# Fitting a nanobody to a nucleotidyl transferase domain

The surface this nanobody covers combines strands bearing acidic and aromatic side chains, helices with exposed hydrophobic residues and glutamates, and a few loops. It belongs to a polymerase nucleotidyl transferase domain-containing protein from unclassified Deltaproteobacteria.

Target sequence: MRRMKLEKNVQKLLRVLKKEYHPEKIILFGSLPTGRVTPSSDVDLCIVKKNIPKRYWDRVKELAPILSENTDVGVDYVIWTPEEFNKELSENNFLKEEILKKGKILYECTV

Starting nanobody: QVQLQESGGGLVQPGGSLRLSCAASGTDFSFGFVGWYRQAPGKERELVASITRRGRARYAESVEGRFTISRDNVKNTLYLQMNSLKPEDTAMYYCRDFSSQSWGQGTQVTVSS

A model of the two together, with the target as the first chain:
């Protein structure tokens, strides 16, 4: 039941993010792709986007309304530029495992 | 300007406990995905615990069940409770907001009999 609710919200979020935010990449990670869903599990997204504000708080201000208006579950996210994404994953084996190996790419922009 | 100050490290015997603190100025942890990292001599830095904006914690397999990350948004402080410490936990410990581009000086944890 919880897994199905999370999956429905992921599909809705994917549609709205592609239309309203235009990221380069969206990766689902955490409990849903690993199968460790509990009744308190939320959606975890790694969002990669070019040309976003340098201050992280300003990124959150842009994205939060889009997410809160389009889900009925909790959504946790990180928002990185492509450069930040590559740097964080190259420097941290734990994040590389959680996001790249165990995560699921939901969307990747093909230019 | 963002500044992060780690504290609470020290020398402890195996099986002991320590509580690390990370005080932040110039930013608000409630807006970010934050975590504790460690680096032992000659090793890569590794993320040992992270906590999301909504308070969901994650742990490296090597520390799960022994370490607890938490945040106090009123004090703008991140904590790491470390129990059942092992010699393998000896490292310099750093806190980081994932949006931050720099590292602080860290706090040394040494587990030795």
């Amino acid at each position: 039941m919880r897994r199905m609710k999370l999956e429905k919200n992921v599909q809705k979020l994917l549609r709205v993010l592609k239309k309203e935010y235009h990221p380069e990449k969206i990766i689902l990670f955490g409990s849903l792709p690993t199968g460790r869903v509990t009744p308190s599990s939320d959606v975890d997204l790694c969002i990669v986007k070019k040309n976003i504000p340098k201050r992280y708080w300003d990124r959150v201000k842009e994205l939060a309304p889009i997410l809160s208006e389009n889900t009925d579950v909790g959504v946790d996210y990180v928002i990185w530029t492509p450069e930040e994404f590559n740097k964080e994953l190259s420097e941290n084996n734990f994040l590389k495992e959680e996001i790249l190996k165990k995560g699921k790419i939901l969307y990747e922009c093909t230019v | 300007q963002v500044q992060l100050q780690e504290s609470g490290g020290g020398l402890v015997q195996p099986g002991g406990s320590l509580r690390l603190s990370c005080a932040a100025s110039g930013t608000d942890f409630s807006f970010g995905f934050v975590g504790w990292y460690r680096q032992a001599p000659g090793k890569e830095r590794e993320l040992v615990a992270s906590i999301t904006r909504r308070g969901r914690a994650r742990y490296a397999e090597s520390v799960e069940g022994r370490f607890t990350i938490s945040r106090d948004n009123v004090k703008n402080t991140l904590y790491l409770q470390m129990n059942s410490l092992k010699p393998e936990d000896t490292a310099m410990y750093y806190c980081r907001d994932f949006s931050s581009q720099s590292w602080g000086q860290g706090t040394q944890v040494t587990v030795s009999s």

Nothing here has been assayed: all structures and effects on binding are a model's predictions. Numbering runs sequentially along each chain and follows no antibody scheme. Each mutant is made from, and compared with, the best design so far, called the parent.

## R53->N + R56->F

The R53->N + R56->F form of the binder is predicted to grip the target less tightly. Two CDR2 arginines give way to a small amide and an aromatic ring. Losing positive charge could hurt against an acidic surface, but neither design can be placed reliably on the target, so no contacts support that idea. The starting design remains the parent.

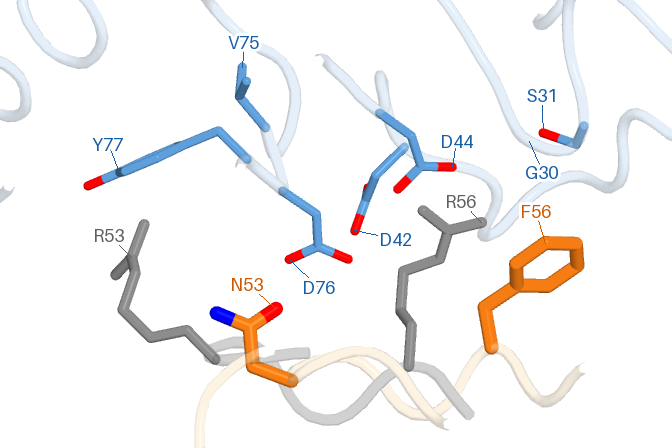
R53->N + R56->F near target D42, D44 and D76, with old side chains gray, new ones orange and target residues blue. Throughout, dashed lines are the polar contacts of just the one model drawn; some don't hold up in repeat predictions, and the text doesn't count them.

## S50->F + S100->A

The predicted effect of S50->F + S100->A on affinity is beneficial. The binder now takes up a definite position, with F50 in CDR2 resting against target F94 and L95. A100 in CDR3 finds no consistent partner. Covering a hydrophobic patch with a ring where there was only a small hydroxyl is a plausible gain, although neither replacement is tested alone. Both are carried forward.

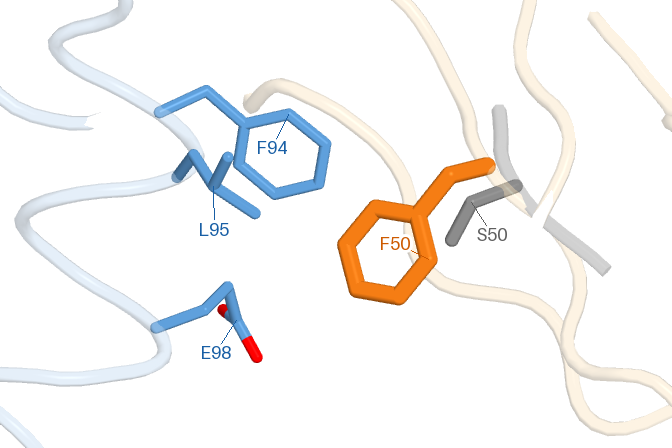
S50->F beside target F94, L95 and E98.

## F33->M

For F33->M, the model expects binding to fall. In the parent, this CDR1 ring lies against target F29, D76 and Y77; with methionine, the binder's placement becomes uncertain. Methionine is also hydrophobic, but its flexible, unbranched chain may fit this spot less well. The parent keeps F33.

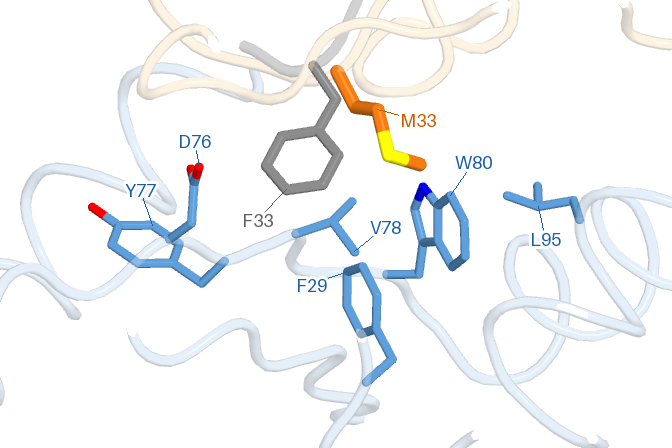
F33->M among target F29, D76 and Y77.

## F33->V + T52->G

With F33->V + T52->G, the binder is expected to bind less avidly. Valine has much less reach than the ring that meets target F29, D76 and Y77, and glycine removes the CDR2 threonine side chain, which hydrogen-bonds to target D76. Either loss could explain why no dependable complex emerges. Both replacements are dropped.

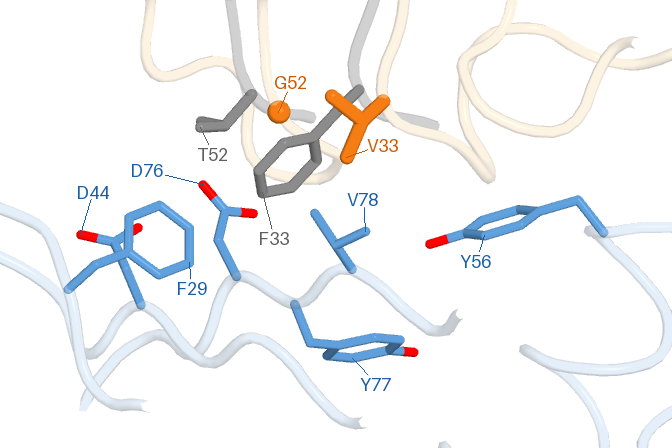
F33->V + T52->G with target F29, D76 and Y77.

## S99->D

In this binder, S99->D reduces predicted binding. The parent's CDR3 serine tucks against target Y56, whereas the mutant has no well-defined binding mode. Aspartate is larger and costly to strip of water, which may suit such close quarters poorly. Serine stays.

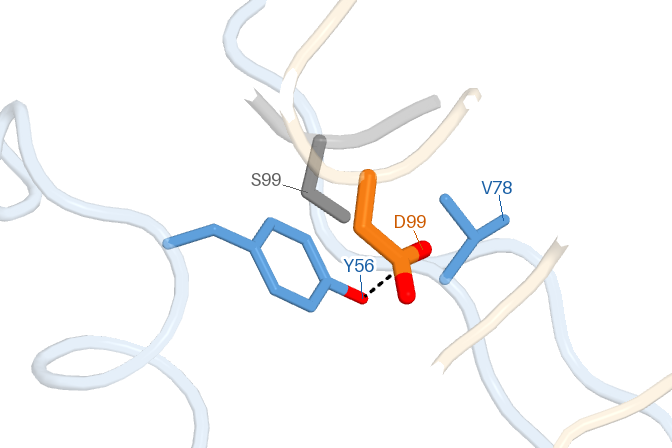
S99->D next to target Y56 and V78.

## R53->S + R54->F

The R53->S + R54->F form grips less tightly in the model, and its position is unresolved. In the parent's CDR2, R53 only brushes target V75 and D76. R54 does much more: it forms a salt bridge with target D42, lies along G74 and D76, and makes a backbone hydrogen bond to D76. Phenylalanine cannot supply that salt bridge, a likely cost, though the two replacements are not separated. Neither is kept.

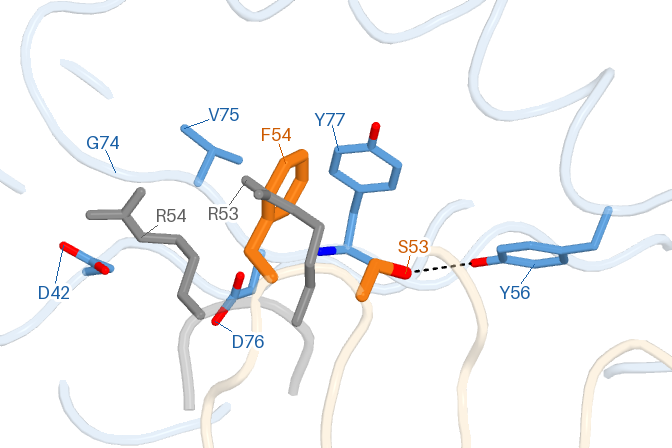
R53->S + R54->F near target D42, G74, V75 and D76.

## T52->Y

The computed effect of T52->Y on affinity is detrimental. Threonine both touches and hydrogen-bonds to target D76, while the tyrosine mutant cannot be placed with confidence. Both residues carry a hydroxyl, but tyrosine holds it much farther from the backbone, probably too far for the same bond. T52 remains.

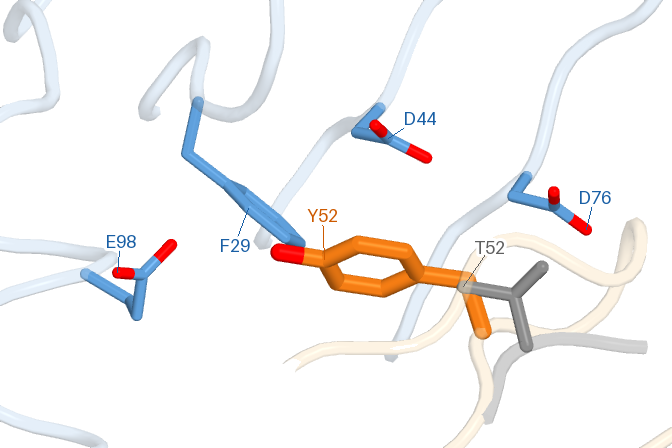
T52->Y laid onto the parent's pose, with target F29, D44, D76 and E98.

## F98->I

For F98->I, the model expects binding to rise. The CDR3 phenylalanine contacts target W80 and L95, and isoleucine retains only W80. Elsewhere, however, binder S99 gains a backbone hydrogen bond to W80, and binder R53 and R54 settle against target Y77 and V75, respectively. A smaller hydrophobic side chain may let the loops seat more closely. This mutant becomes the parent.

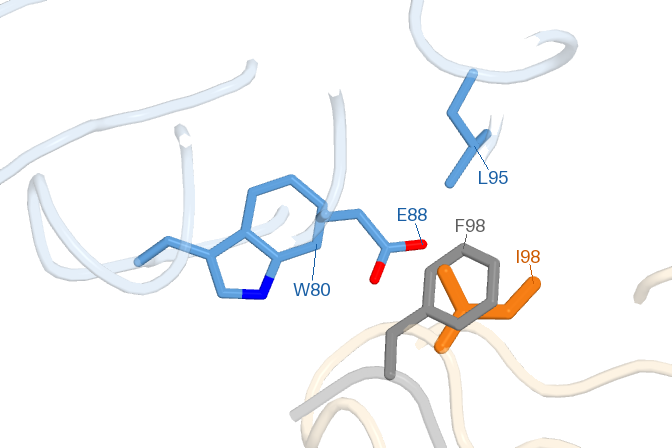
F98->I beside target W80, E88 and L95.

## G26->E

With G26->E, the binder is predicted to bind much as before. This CDR1 glycine only grazes target W57, and glutamate makes no lasting contact, suggesting that it sits mostly in solvent. Binder R53 loses its packing against target Y77 at no evident cost. The replacement is not adopted.

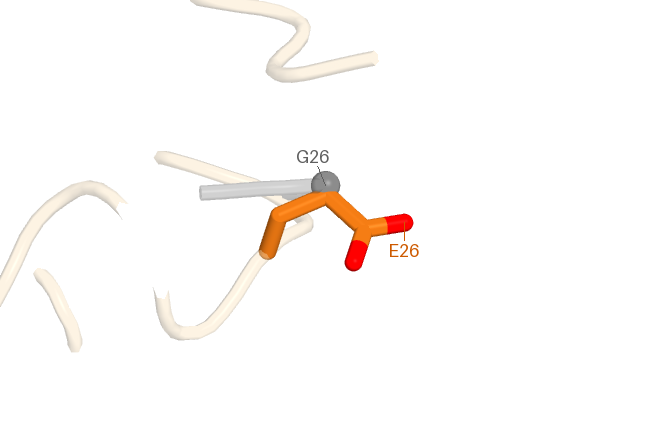
G26->E, with the parent laid onto the mutant's pose and no target residue close enough to draw.

## D28->E + T52->Y

D28->E + T52->Y reduces binding in the model. In CDR1, D28 rests on target W57, which E28 hardly reaches. Y52 gives up threonine's bond to target D76, instead meeting target F29 and hydrogen-bonding to E98.

The binder shifts as well. Its F33 trades target D76 and Y77 for L95 and I99, its R53 gains packing on D76, and its F31 leaves V60. The new contacts apparently do not repay those lost, and the parent stands.

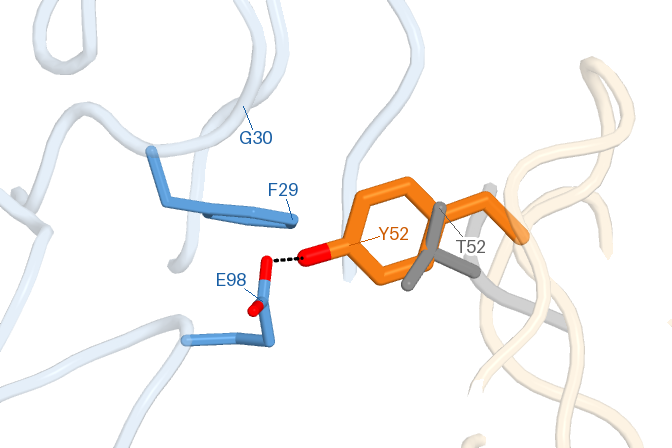
T52->Y near target F29, G30 and E98, with the parent laid onto the mutant's pose.

## R53->I

The R53->I form is expected to grip about as tightly as the parent. Arginine's hydrogen bond to the backbone of target V75 disappears, as does the contact between binder D28 and target W57. Isoleucine still leans on target Y77 and keeps the backbone hydrogen bond to D76, so position 53 seems not to need a charge. With no gain, R53 is retained.

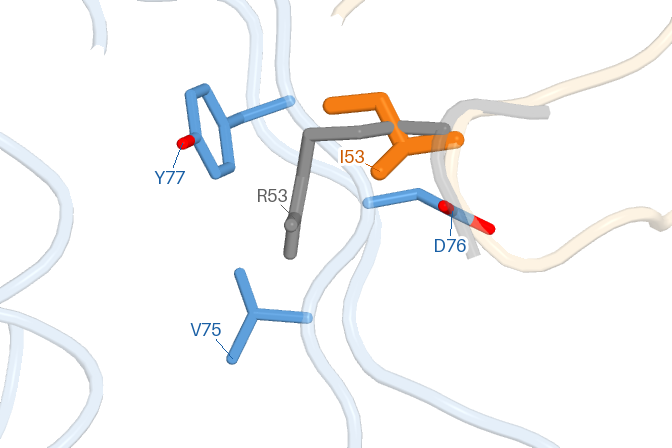
R53->I alongside target V75, D76 and Y77.

## F31->I + Q101->H

The modelled effect of F31->I + Q101->H on affinity is detrimental. In CDR1, I31 keeps the contacts with target W57 and V60 and adds Y77. In CDR3, H101 lies against target W80, E84 and E88 and preserves glutamine's hydrogen bond to E88, but loses the one to the E84 backbone.

Binder F50 and R58 gain contact with target E98, while binder D28 leaves W57 and binder F33 leaves D76 and Y77. These mixed changes point to no single cause. Neither replacement is carried forward.

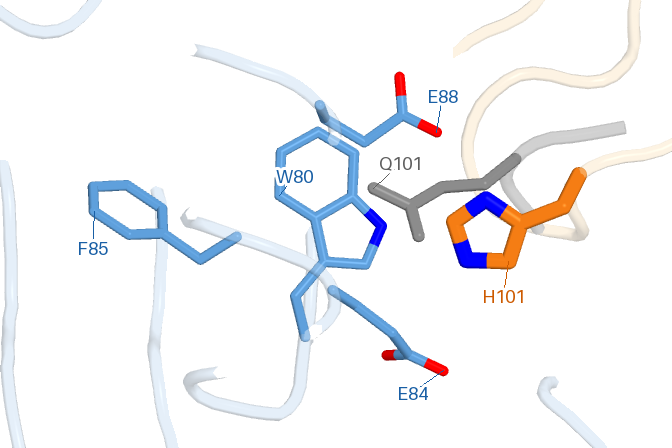
Q101->H among target W80, E84, F85 and E88.

## T27->D + F29->S + F31->Y + R58->V

For T27->D + F29->S + F31->Y + R58->V, the model expects binding to rise. In CDR1, T27 merely skims target W57, whereas D27 forms a salt bridge with target R55. Binder position 29 has no steady partner before or after, and Y31 holds target W57 but not V60.

In CDR2, V58 exchanges arginine's salt bridge with target D44 for packing against F94 and E98. Binder R56 also loses a salt bridge with target D76, and binder R53 leaves Y77. The new charge pair and added hydrophobic cover may outweigh these losses, but no one replacement can be credited. All four enter the parent.

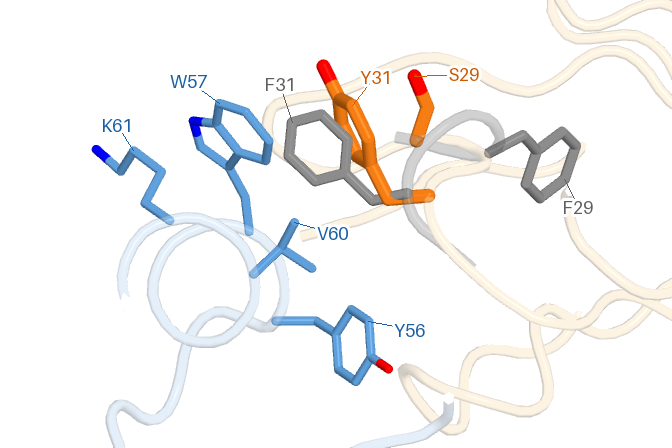
Binder F29->S + F31->Y near target Y56, W57 and V60.

## S99->W

With S99->W, the binder is predicted to bind far less avidly. Serine sits against target Y56 and makes a backbone hydrogen bond to W80; with tryptophan, no reliable complex forms. Together with the aspartate result, this suggests that the loop runs too close to the target to accept a larger side chain. S99 is kept.

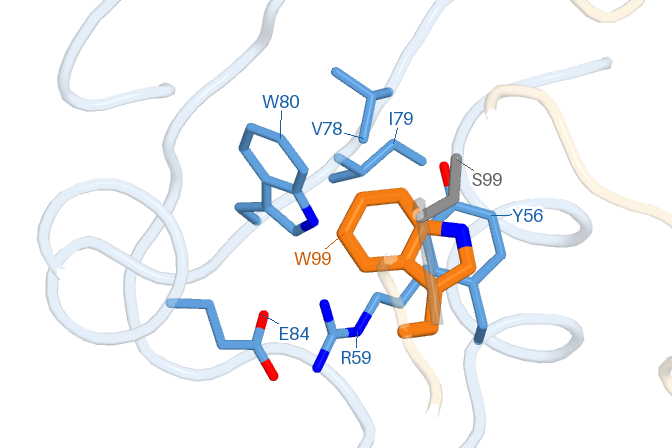
S99->W laid onto the parent's pose, with target Y56, R59, V78 and W80.

## I98->V

In this binder, I98->V reduces predicted binding. Valine touches target W80 and E88 just as isoleucine now does, but binder L47 in the framework loses contact with target N92. Isoleucine fares better than both phenylalanine and valine, suggesting that the site prefers an intermediate size. The parent keeps I98.

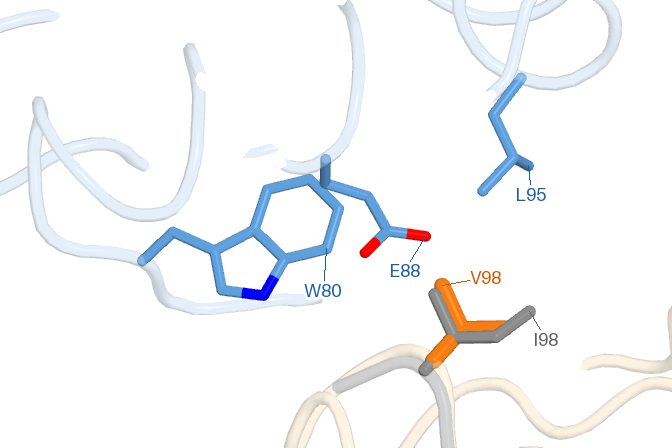
I98->V beside target W80, E88 and L95.

## F33->L + V34->M

The F33->L + V34->M form is predicted to grip the target more tightly. In CDR1, F33 lies against target F29, D76 and Y77, whereas L33 only brushes L95. Position 34 has no steady target contact in either form. The contacts do not explain the gain, but it shows that a ring at 33 is dispensable in this setting. Both replacements are kept.

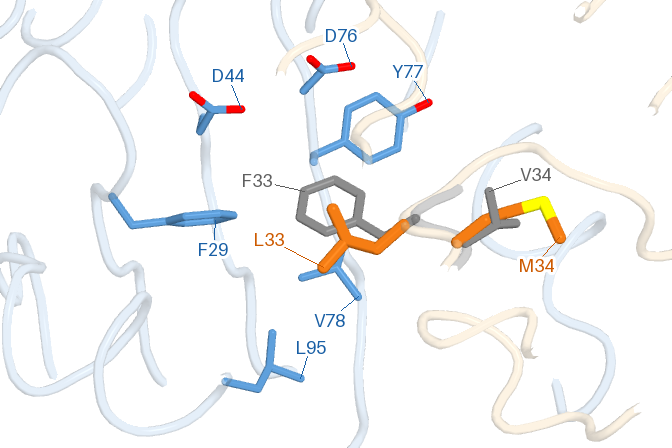
F33->L + V34->M with target F29, D76, Y77 and L95.

## The resulting nanobody

This last mutant is the best design overall, and its predicted binding is far better than that of the start. It carries T27->D + F29->S + F31->Y + F33->L + V34->M + S50->F + R58->V + F98->I + S100->A, and its interface is modelled with confidence.

Final sequence: QVQLQESGGGLVQPGGSLRLSCAASGDDSSYGLMGWYRQAPGKERELVAFITRRGRAVYAESVEGRFTISRDNVKNTLYLQMNSLKPEDTAMYYCRDISAQSWGQGTQVTVSS

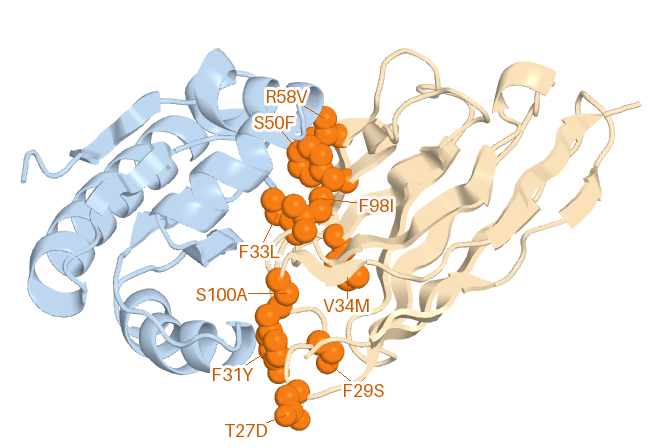
The whole final complex, with the target pale blue, the binder pale orange and side chains that differ from the start as orange spheres.

## What this target wants from a binder

The predictions favor hydrophobic cover around target F94 and L95, supplied by an aromatic residue at binder position 50 together with L47 and V58. The target's acidic stretch is best met by polar and basic CDR2 residues: short T52 hydrogen-bonds to D76, R54 pairs with D42, and R56 pairs with D44. Binder positions 53 and 54 add backbone hydrogen bonds to D76.

In CDR3, the favored arrangement has isoleucine at 98 against target W80 and small residues at 99 and 100 against Y56. Binder Q101 hydrogen-bonds to target E84 and E88, and binder R96 pairs with E88. In CDR1, an acid at 27 meets target R55, D28 bonds to the backbone of Y56, and an aromatic at 31 covers W57 and, in the final model, V60. Framework Y37 adds a hydrogen bond to target N92.

The predictions argue against bulk or negative charge at binder position 99, tyrosine at 52, and phenylalanine or valine at 98. Removing R54 or R56 also looks risky, though each is tested only alongside another replacement. At 33, leucine paired with M34 is favored, while methionine is not. Positions 26 and 53 tolerate the single replacements tried, with no predicted gain.